Client: The target is a DUF424 domain-containing protein: MAGLALDDVWVKVHKQGKQVLVAICDADLLGKEIKHGDVTIRITERFYGGFLTDIEEALRLMEEATSANLIGTKIVEAAVKRGFIHREAVVEIASIPHAMMVKV

The starting nanobody is: ELQLVESGGGLVQAGGSLTVSCAASGFTFILYYSHWSRQAPGKERELVATIDIGGYKYYADTVKGRFTISRDNAKNTLYLQMNSLKPEDTAMYYCARQNFFGSPFFYWGQGTQVTVSG

The two are predicted to dock like this:
């Protein structure tokens, strides 16, 4: 059970041809609905709900991906500190940080 | 339904400039990432530029400093301004959108051909 209650994040790996998108959300966000203006956004199991892991492993998977979609304070701050995400690319959706990384 | 239609391609001489556009319908711009990709004959499709939901822009090294991605939210239109064009920029240019909850699929348009003659 090591790591399950500490810095856990949900990670789901999506592949389309040679594109690998890694979707990561803080563990406590999965299944939640959040509002951005007039739009309700659901942090769905279909997109984020693959497996639980710790932030370090999630960052390693992100580094190998062609793109990543991050939501949550823990994962976004970690990605910024590692230089994967420029701070200027972080947006807040209902006061929750979100960012996307794209390798070109 | 969701539609992306590219336009503005054509024949241009090396060193010239061209802007391609992508009109979208059925989308909300604020919840999508918008992309330009290109595919030359016999080559794999490559991502050229991205603009995220907050307006931050990413570029492939091969076009950095020459290409500019932009959007007009009121017109629901994505643009790619291409300057200092080279023959190796010759390709079919596709716009795409990728939603926040993503289906892992990008929504792609039909493409617009850009041909750069030397």
């Amino acid at each position: 059970m090591a790591g399950l209650a500490l810095d856990d994040v949900w990670v789901k790996v999506h592949k389309q041809g040679k594109q690998v998108l890694v979707a990561i959300c803080d563990a406590d966000l999965l299944g939640k609905e959040i509002k951005h203006g007039d739009v309700t956004i659901r942090i769905t199991e279909r997109f984020y709900g693959g497996f639980l892991t710790d932030i370090e492993e999630a960052l390693r998977l992100m580094e190998e991906a062609t793109s990543a979609n991050l939501i949550g304070t823990k994962i976004v701050e970690a990605a910024v500190k590692r230089g994967f995400i420029h701070r200027e690319a972080v947006v807040e959706i209902a006061s929750i940080p979100h960012a996307m990384m794209v390798k070109v | 339904e969701l539609q992306l239609v590219e336009s503005g391609g054509g024949l241009v001489q090396a060193g010239g400039s061209l802007t391609v556009s992508c009109a979208a319908s059925g989308f909300t711009f604020i919840l999508y990432y918008s992309h330009w990709s290109r595919q030359a004959p016999g080559k794999e499709r490559e991502l050229v530029a991205t603009i995220d939901i907050g307006g931050y822009k990413y570029y492939a090294d091969t076009v950095k400093g020459r290409f500019t991605i932009s959007r007009d939210n009121a017109k629901n239109t994505l643009y790619l301004q291409m300057n200092s064009l080279k023959p190796e920029d010759t390709a079919m240019y596709y716009c795409a959108r990728q939603n926040f909850f993503g289906s892992p699929f990008f929504y792609w348009g039909q493409g617009t051909q850009v041909t750069v003659s030397g």

Consultant: Every structure and binding outcome here is computed, not measured.

Client: Numbering each chain sequentially, binder Asp52 in CDR2 grazes target Ala89. How would D52Y fare?

Consultant: Likely on par with the start, so Asp stays. Tyr rests against target Ala89, but gains may be offset by a lost salt bridge to target Lys18 and a lost hydrogen bond to the target's Met100 backbone.

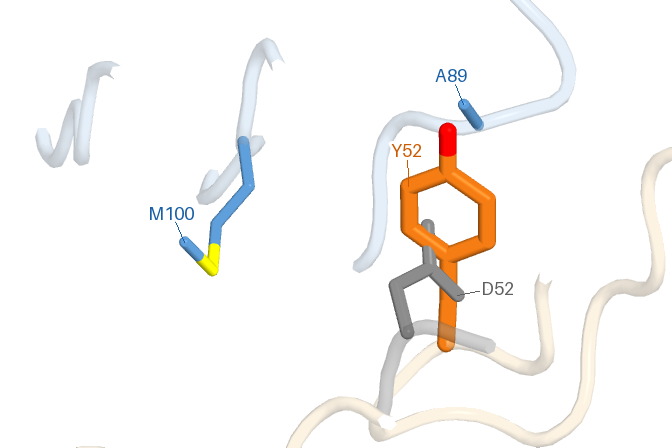
D52Y, with the old side chain gray, the new one orange, and target Ala89 and Met100 blue. Here and below, any dashes link polar atoms that lie close in one sampled model; some don't hold up in repeat predictions, and the text doesn't count them.

Client: Does the nanobody bind better with D52N instead?

Consultant: Yes, it is predicted to, making this the best design so far. Asn hydrogen-bonds to the backbone of target Ala89, probably because its amide can donate a hydrogen where Asp's carboxylate cannot.

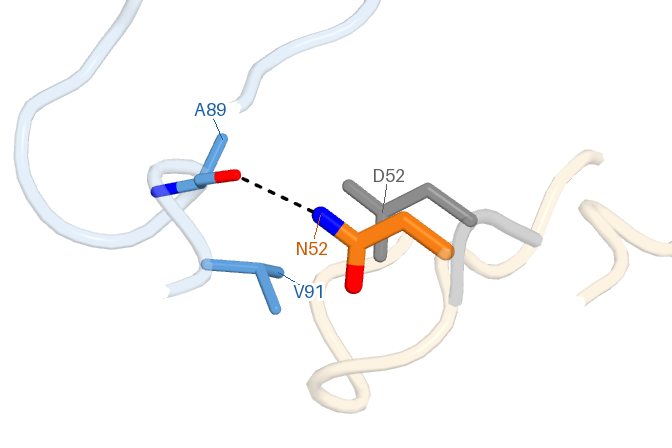
D52N beside target Ala89 and Val91.

Client: In CDR3, Phe100 contacts target Ile93 and His98 and bonds through its backbone to target Asn69, while Ser103 skims target Phe47. Should F100P/S103E go into affinity maturation?

Consultant: Yes; predicted binding rises sharply, and both are kept. Pro100 retains the backbone bond, Glu103 still only skims the target, and binder Phe101 now meets target His98. Proline may stiffen the loop favorably, though neither mutation can be credited alone.

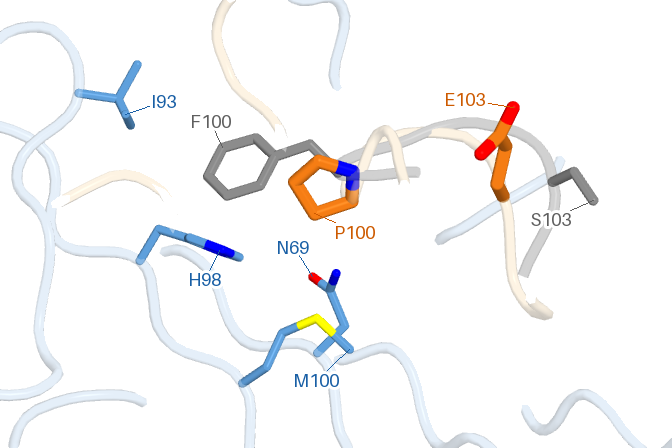
F100P/S103E with target Asn69, Ile93, His98 and Met100.

Client: Leu31 in CDR1 lies against target His36, Val39, Ile41 and Ile93. Should we expect improvement from L31M?

Consultant: No, expect a decline, so Leu stays. Met touches the same residues, leaving the drop unexplained by contacts.

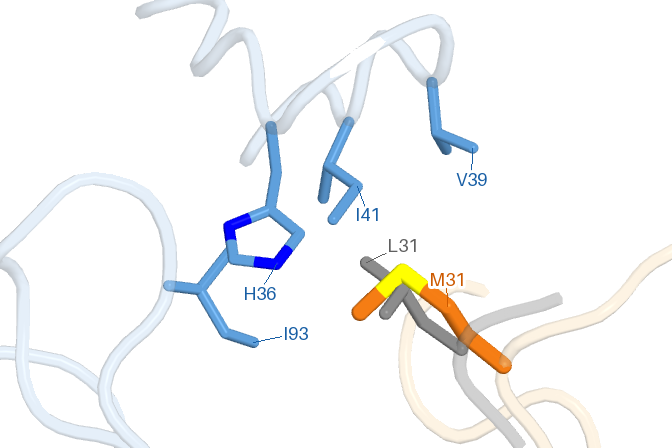
L31M among target His36, Val39, Ile41 and Ile93.

Client: Tyr56 in CDR2 covers target His86, Glu88 and Ala89, and CDR3's Phe101 meets target Ile41 and His98. How would Y56T/F101G fare?

Consultant: Likely far worse than the best design so far. This mutant cannot be placed reliably on the target. Losing both rings plausibly removes too much packing surface.

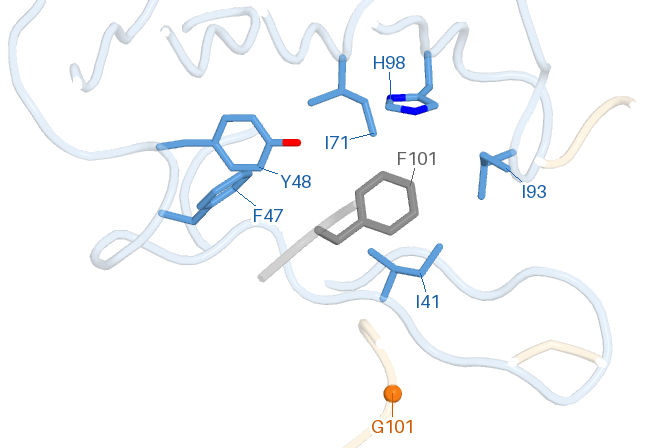
F101G, laid onto the earlier design's pose, with target Ile41, Phe47, Tyr48, Ile71, Ile93 and His98.

Client: Does replacing only that tyrosine, with Y56V, improve binding?

Consultant: No, predicted binding is worse, so Tyr stays. Val keeps target Glu88 but loses His86 and Ala89. Despite new contacts elsewhere, a short, branched side chain seems a poor substitute for the broad ring.

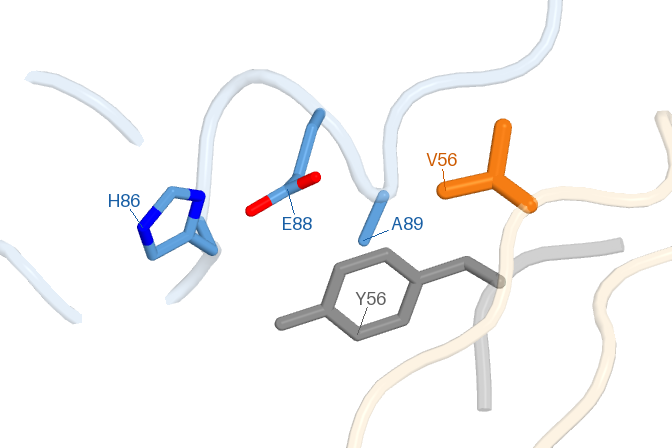
Y56V with target His86, Glu88 and Ala89.

Client: Binder Glu103 only brushes target Phe47. Should E103P go forward?

Consultant: No; it seems to undermine modelled binding. Pro103 makes no lasting contact, binder Pro104 loses target His14 and Phe47, and binder Phe105 also loses His14. Proline here may bend the loop and pull its neighbors away.

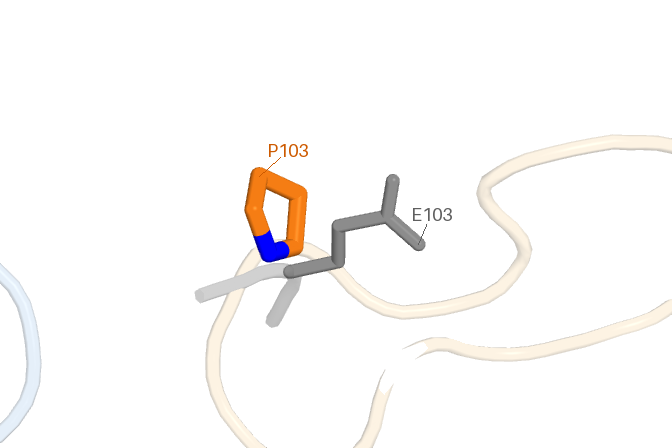
E103P in the binder.

Client: Binder Asn52 bonds to the target's Ala89 backbone, and Gly54, also in CDR2, grazes target Val91. Would N52F/G54Y improve things?

Consultant: No, expect a steep decline; neither is kept. No dependable binding arrangement emerges, so crowding by the added rings and loss of the hydrogen bond are only guesses.

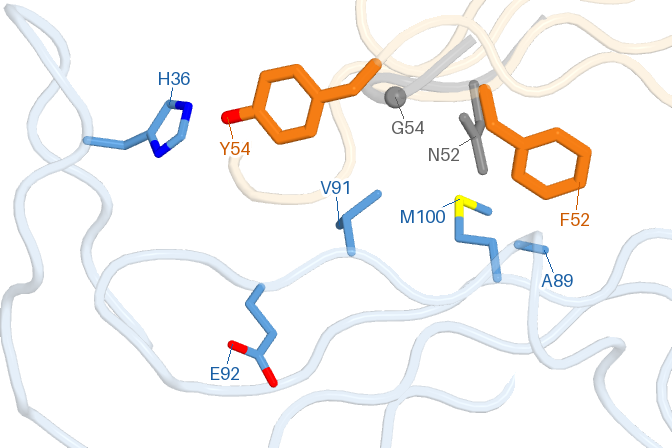
N52F/G54Y with target His36, Ala89, Val91, Glu92 and Met100.

Client: Ile30 in CDR1 touches target Val39, and binder Phe101 touches target Ile41 and His98. How would I30L/F101I compare?

Consultant: Likely far worse, so both are dropped. Ile101 reaches target Ile34, Ile41, Tyr48, Ile71 and Ile93, but binder Leu30 and Phe29 lose target Val39, and binder Leu31 loses target Ile41. The extra CDR3 packing may come at CDR1's expense.

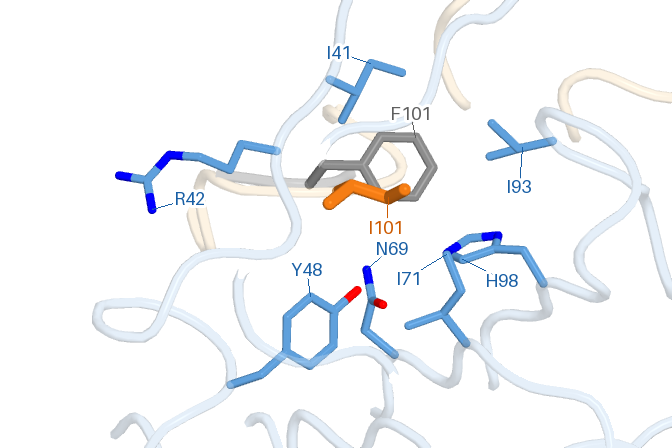
F101I with target Ile41, Arg42, Tyr48, Asn69, Ile71, Ile93 and His98.

Client: In CDR3, Gly102 skims target Phe47 and Phe106 has no stable contact. Is binding better with G102E/F106P?

Consultant: Yes, far better by prediction, and this becomes the best design so far. Glu102 lightly touches target Arg46 and Phe47, Pro106 stays unengaged, and binder Phe105 gains target Val20 and Leu21. A reshaped loop or attraction between Glu and Arg could contribute, but the effects are not separated.

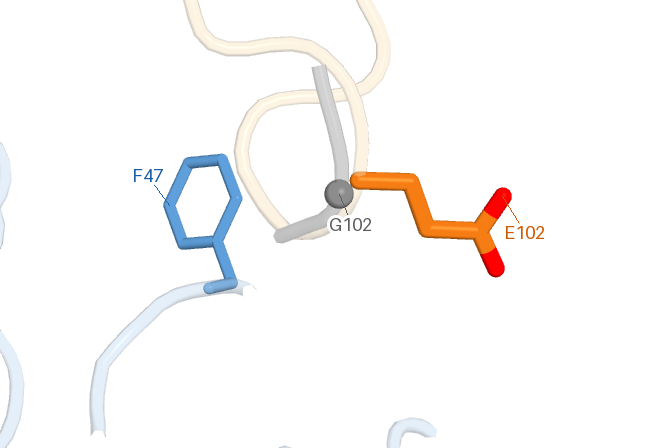
G102E beside target Phe47.

Client: Tyr58 in CDR2 hydrogen-bonds to the target's Met100 backbone and leans on its Val102; binder Glu103 brushes target Phe47. Should Y58N/E103L be included?

Consultant: No; it seems to weaken computed binding. Asn58 merely grazes target Val104, Leu103 still brushes Phe47, and binder Phe105 loses target Val20. Asn is probably too short to replace Tyr, though the lost charge may also matter.

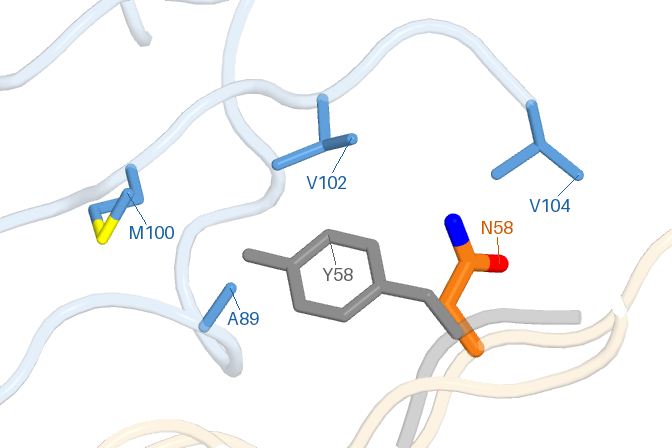
Y58N with target Ala89, Met100, Val102 and Val104.

Client: Binder Pro100 bonds through its backbone to target Asn69, and binder Pro104 sits against target His14 and Phe47. Should we expect a gain from P100H/P104A?

Consultant: No, expect a decline, so the prolines remain. His100 adds a hydrogen bond to target Asn69 and contact with Met100. Ala104 trades target Phe47 for Leu21, and binder Phe105 loses target Val20. A looser loop may outweigh the additions.

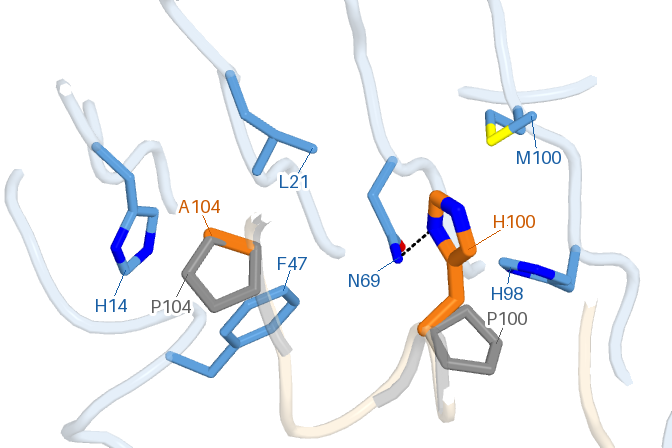
P100H/P104A with target His14, Leu21, Phe47, Asn69, His98 and Met100.

Client: Were the binder to carry N52W, replacing the Asn bonded to target Ala89, how would it fare?

Consultant: Likely far worse, so Asn stays. Trp presses against target Ala89 and Met100, but the Ala89 hydrogen bond disappears, as does binder Tyr58's bond to Met100. Tyr at 52 also displaces the Tyr58 bond yet matches Asp, so Trp's greater bulk may add to the cost.

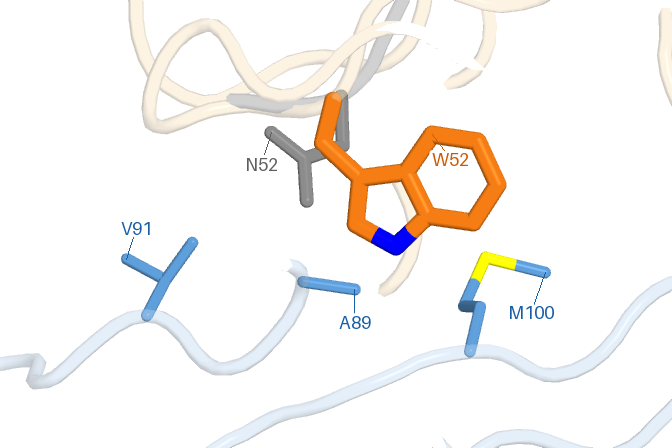
N52W with target Ala89, Val91 and Met100.

Client: N52G/E102Q removes that same Asn and neutralizes the binder Glu near target Arg46 and Phe47. Does it bind better?

Consultant: No, about the same in the predictions, and it is not adopted. Gly52 has no steady partner, and Gln102 brushes only target Phe47. Neither the hydrogen bond nor the charge appears essential here, though the mutations could offset each other.

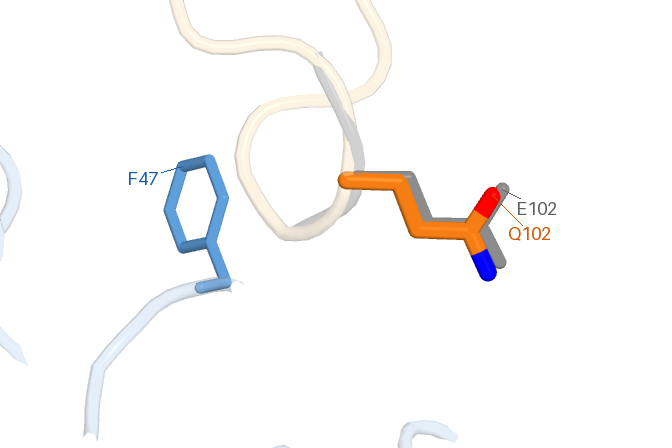
E102Q beside target Phe47.

Client: Thr50 in CDR2 grazes target Val102, and binder Pro104 contacts target His14 and Phe47. Should T50D/P104L go into maturation?

Consultant: No; predicted binding suffers. Leu104 keeps those contacts and adds target Leu21, but Asp50 finds no partner. The Lys18 salt bridge, Met100 backbone bond and Val20 contact on the target are lost. An unpaired charge near a nonpolar patch, or a more flexible CDR3, may be responsible.

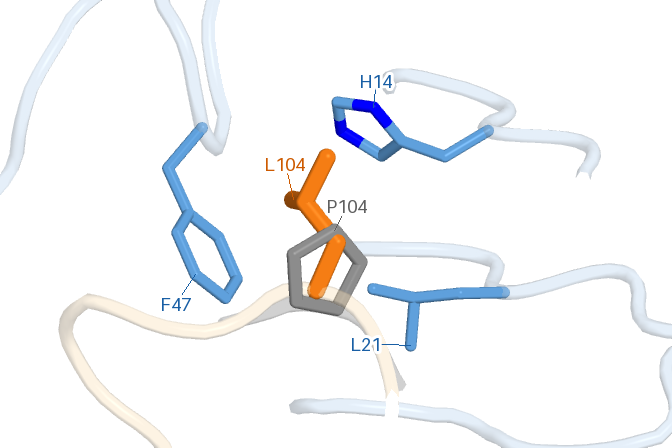
P104L with target His14, Leu21 and Phe47.

Client: Tyr33 in CDR1 hydrogen-bonds to target His98 and lies against it and Met100. Should we expect Y33R to help?

Consultant: No, expect a decline; Tyr stays. Arg keeps only target Met100, while binder Tyr56, Tyr58 and Phe105 each lose an interaction. A flexible, charged chain probably cannot reproduce the ring's fit.

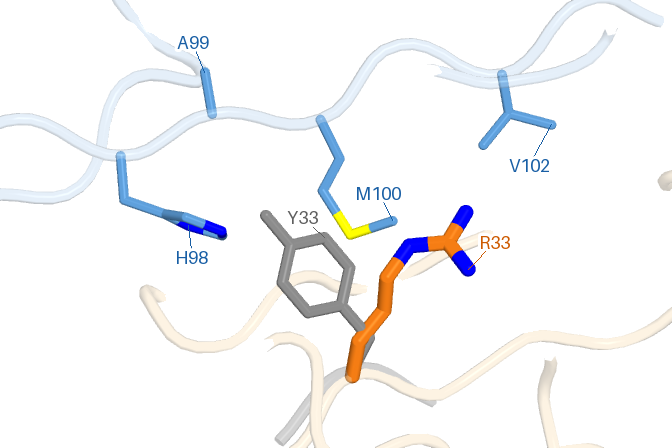
Y33R with target His98, Ala99, Met100 and Val102.

Client: Binder Tyr56 still covers target His86, Glu88 and Ala89. How would Y56F fare?

Consultant: Likely on par, so Tyr is retained. Phe covers the same residues, suggesting that the ring matters more than the hydroxyl.

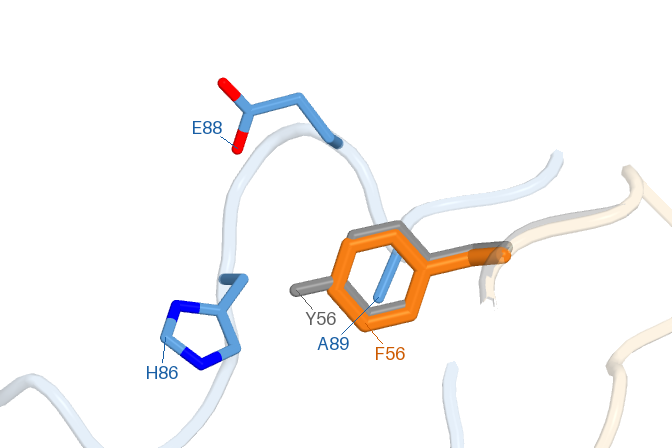
Y56F with target His86, Glu88 and Ala89.

Client: Which design is best overall?

Consultant: The one carrying D52N/F100P/G102E/S103E/F106P, predicted to bind far better than the start: ELQLVESGGGLVQAGGSLTVSCAASGFTFILYYSHWSRQAPGKERELVATINIGGYKYYADTVKGRFTISRDNAKNTLYLQMNSLKPEDTAMYYCARQNPFEEPFPYWGQGTQVTVSG

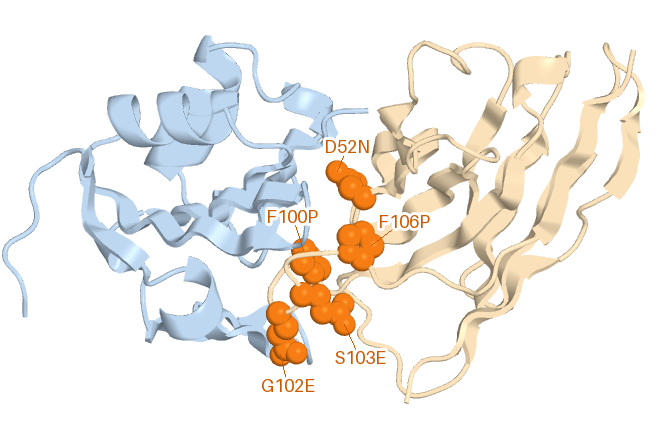
The final complex, with the target pale blue, the binder pale orange and changed side chains as orange spheres.

Client: What does this target want from a binder?

Consultant: The predictions favor binder Tyr33 against target His98 and Met100, Tyr or Phe at 56 across target His86, Glu88 and Ala89, and probably Tyr58 reaching the target's Met100 backbone. They prefer Leu to Met at binder position 31, near target Val39. At 52 they favor a compact hydrogen-bond donor, Asn, although Gly is tolerated alongside E102Q.

In CDR3 they favor the pairs Pro100 with Glu103 and Glu102 with Pro106. These may position the binder residues that do the packing: Phe101 on target Ile41, Ile93 and His98, Pro104 on target His14 and Phe47, and Phe105 along the target stretch from His14 to Leu21.

They disfavor Trp at binder position 52, short branched residues at 56, Arg at 33 and Pro at 103. Added contacts alone are a poor guide, since several mutants gain some, disturb others and lose predicted affinity.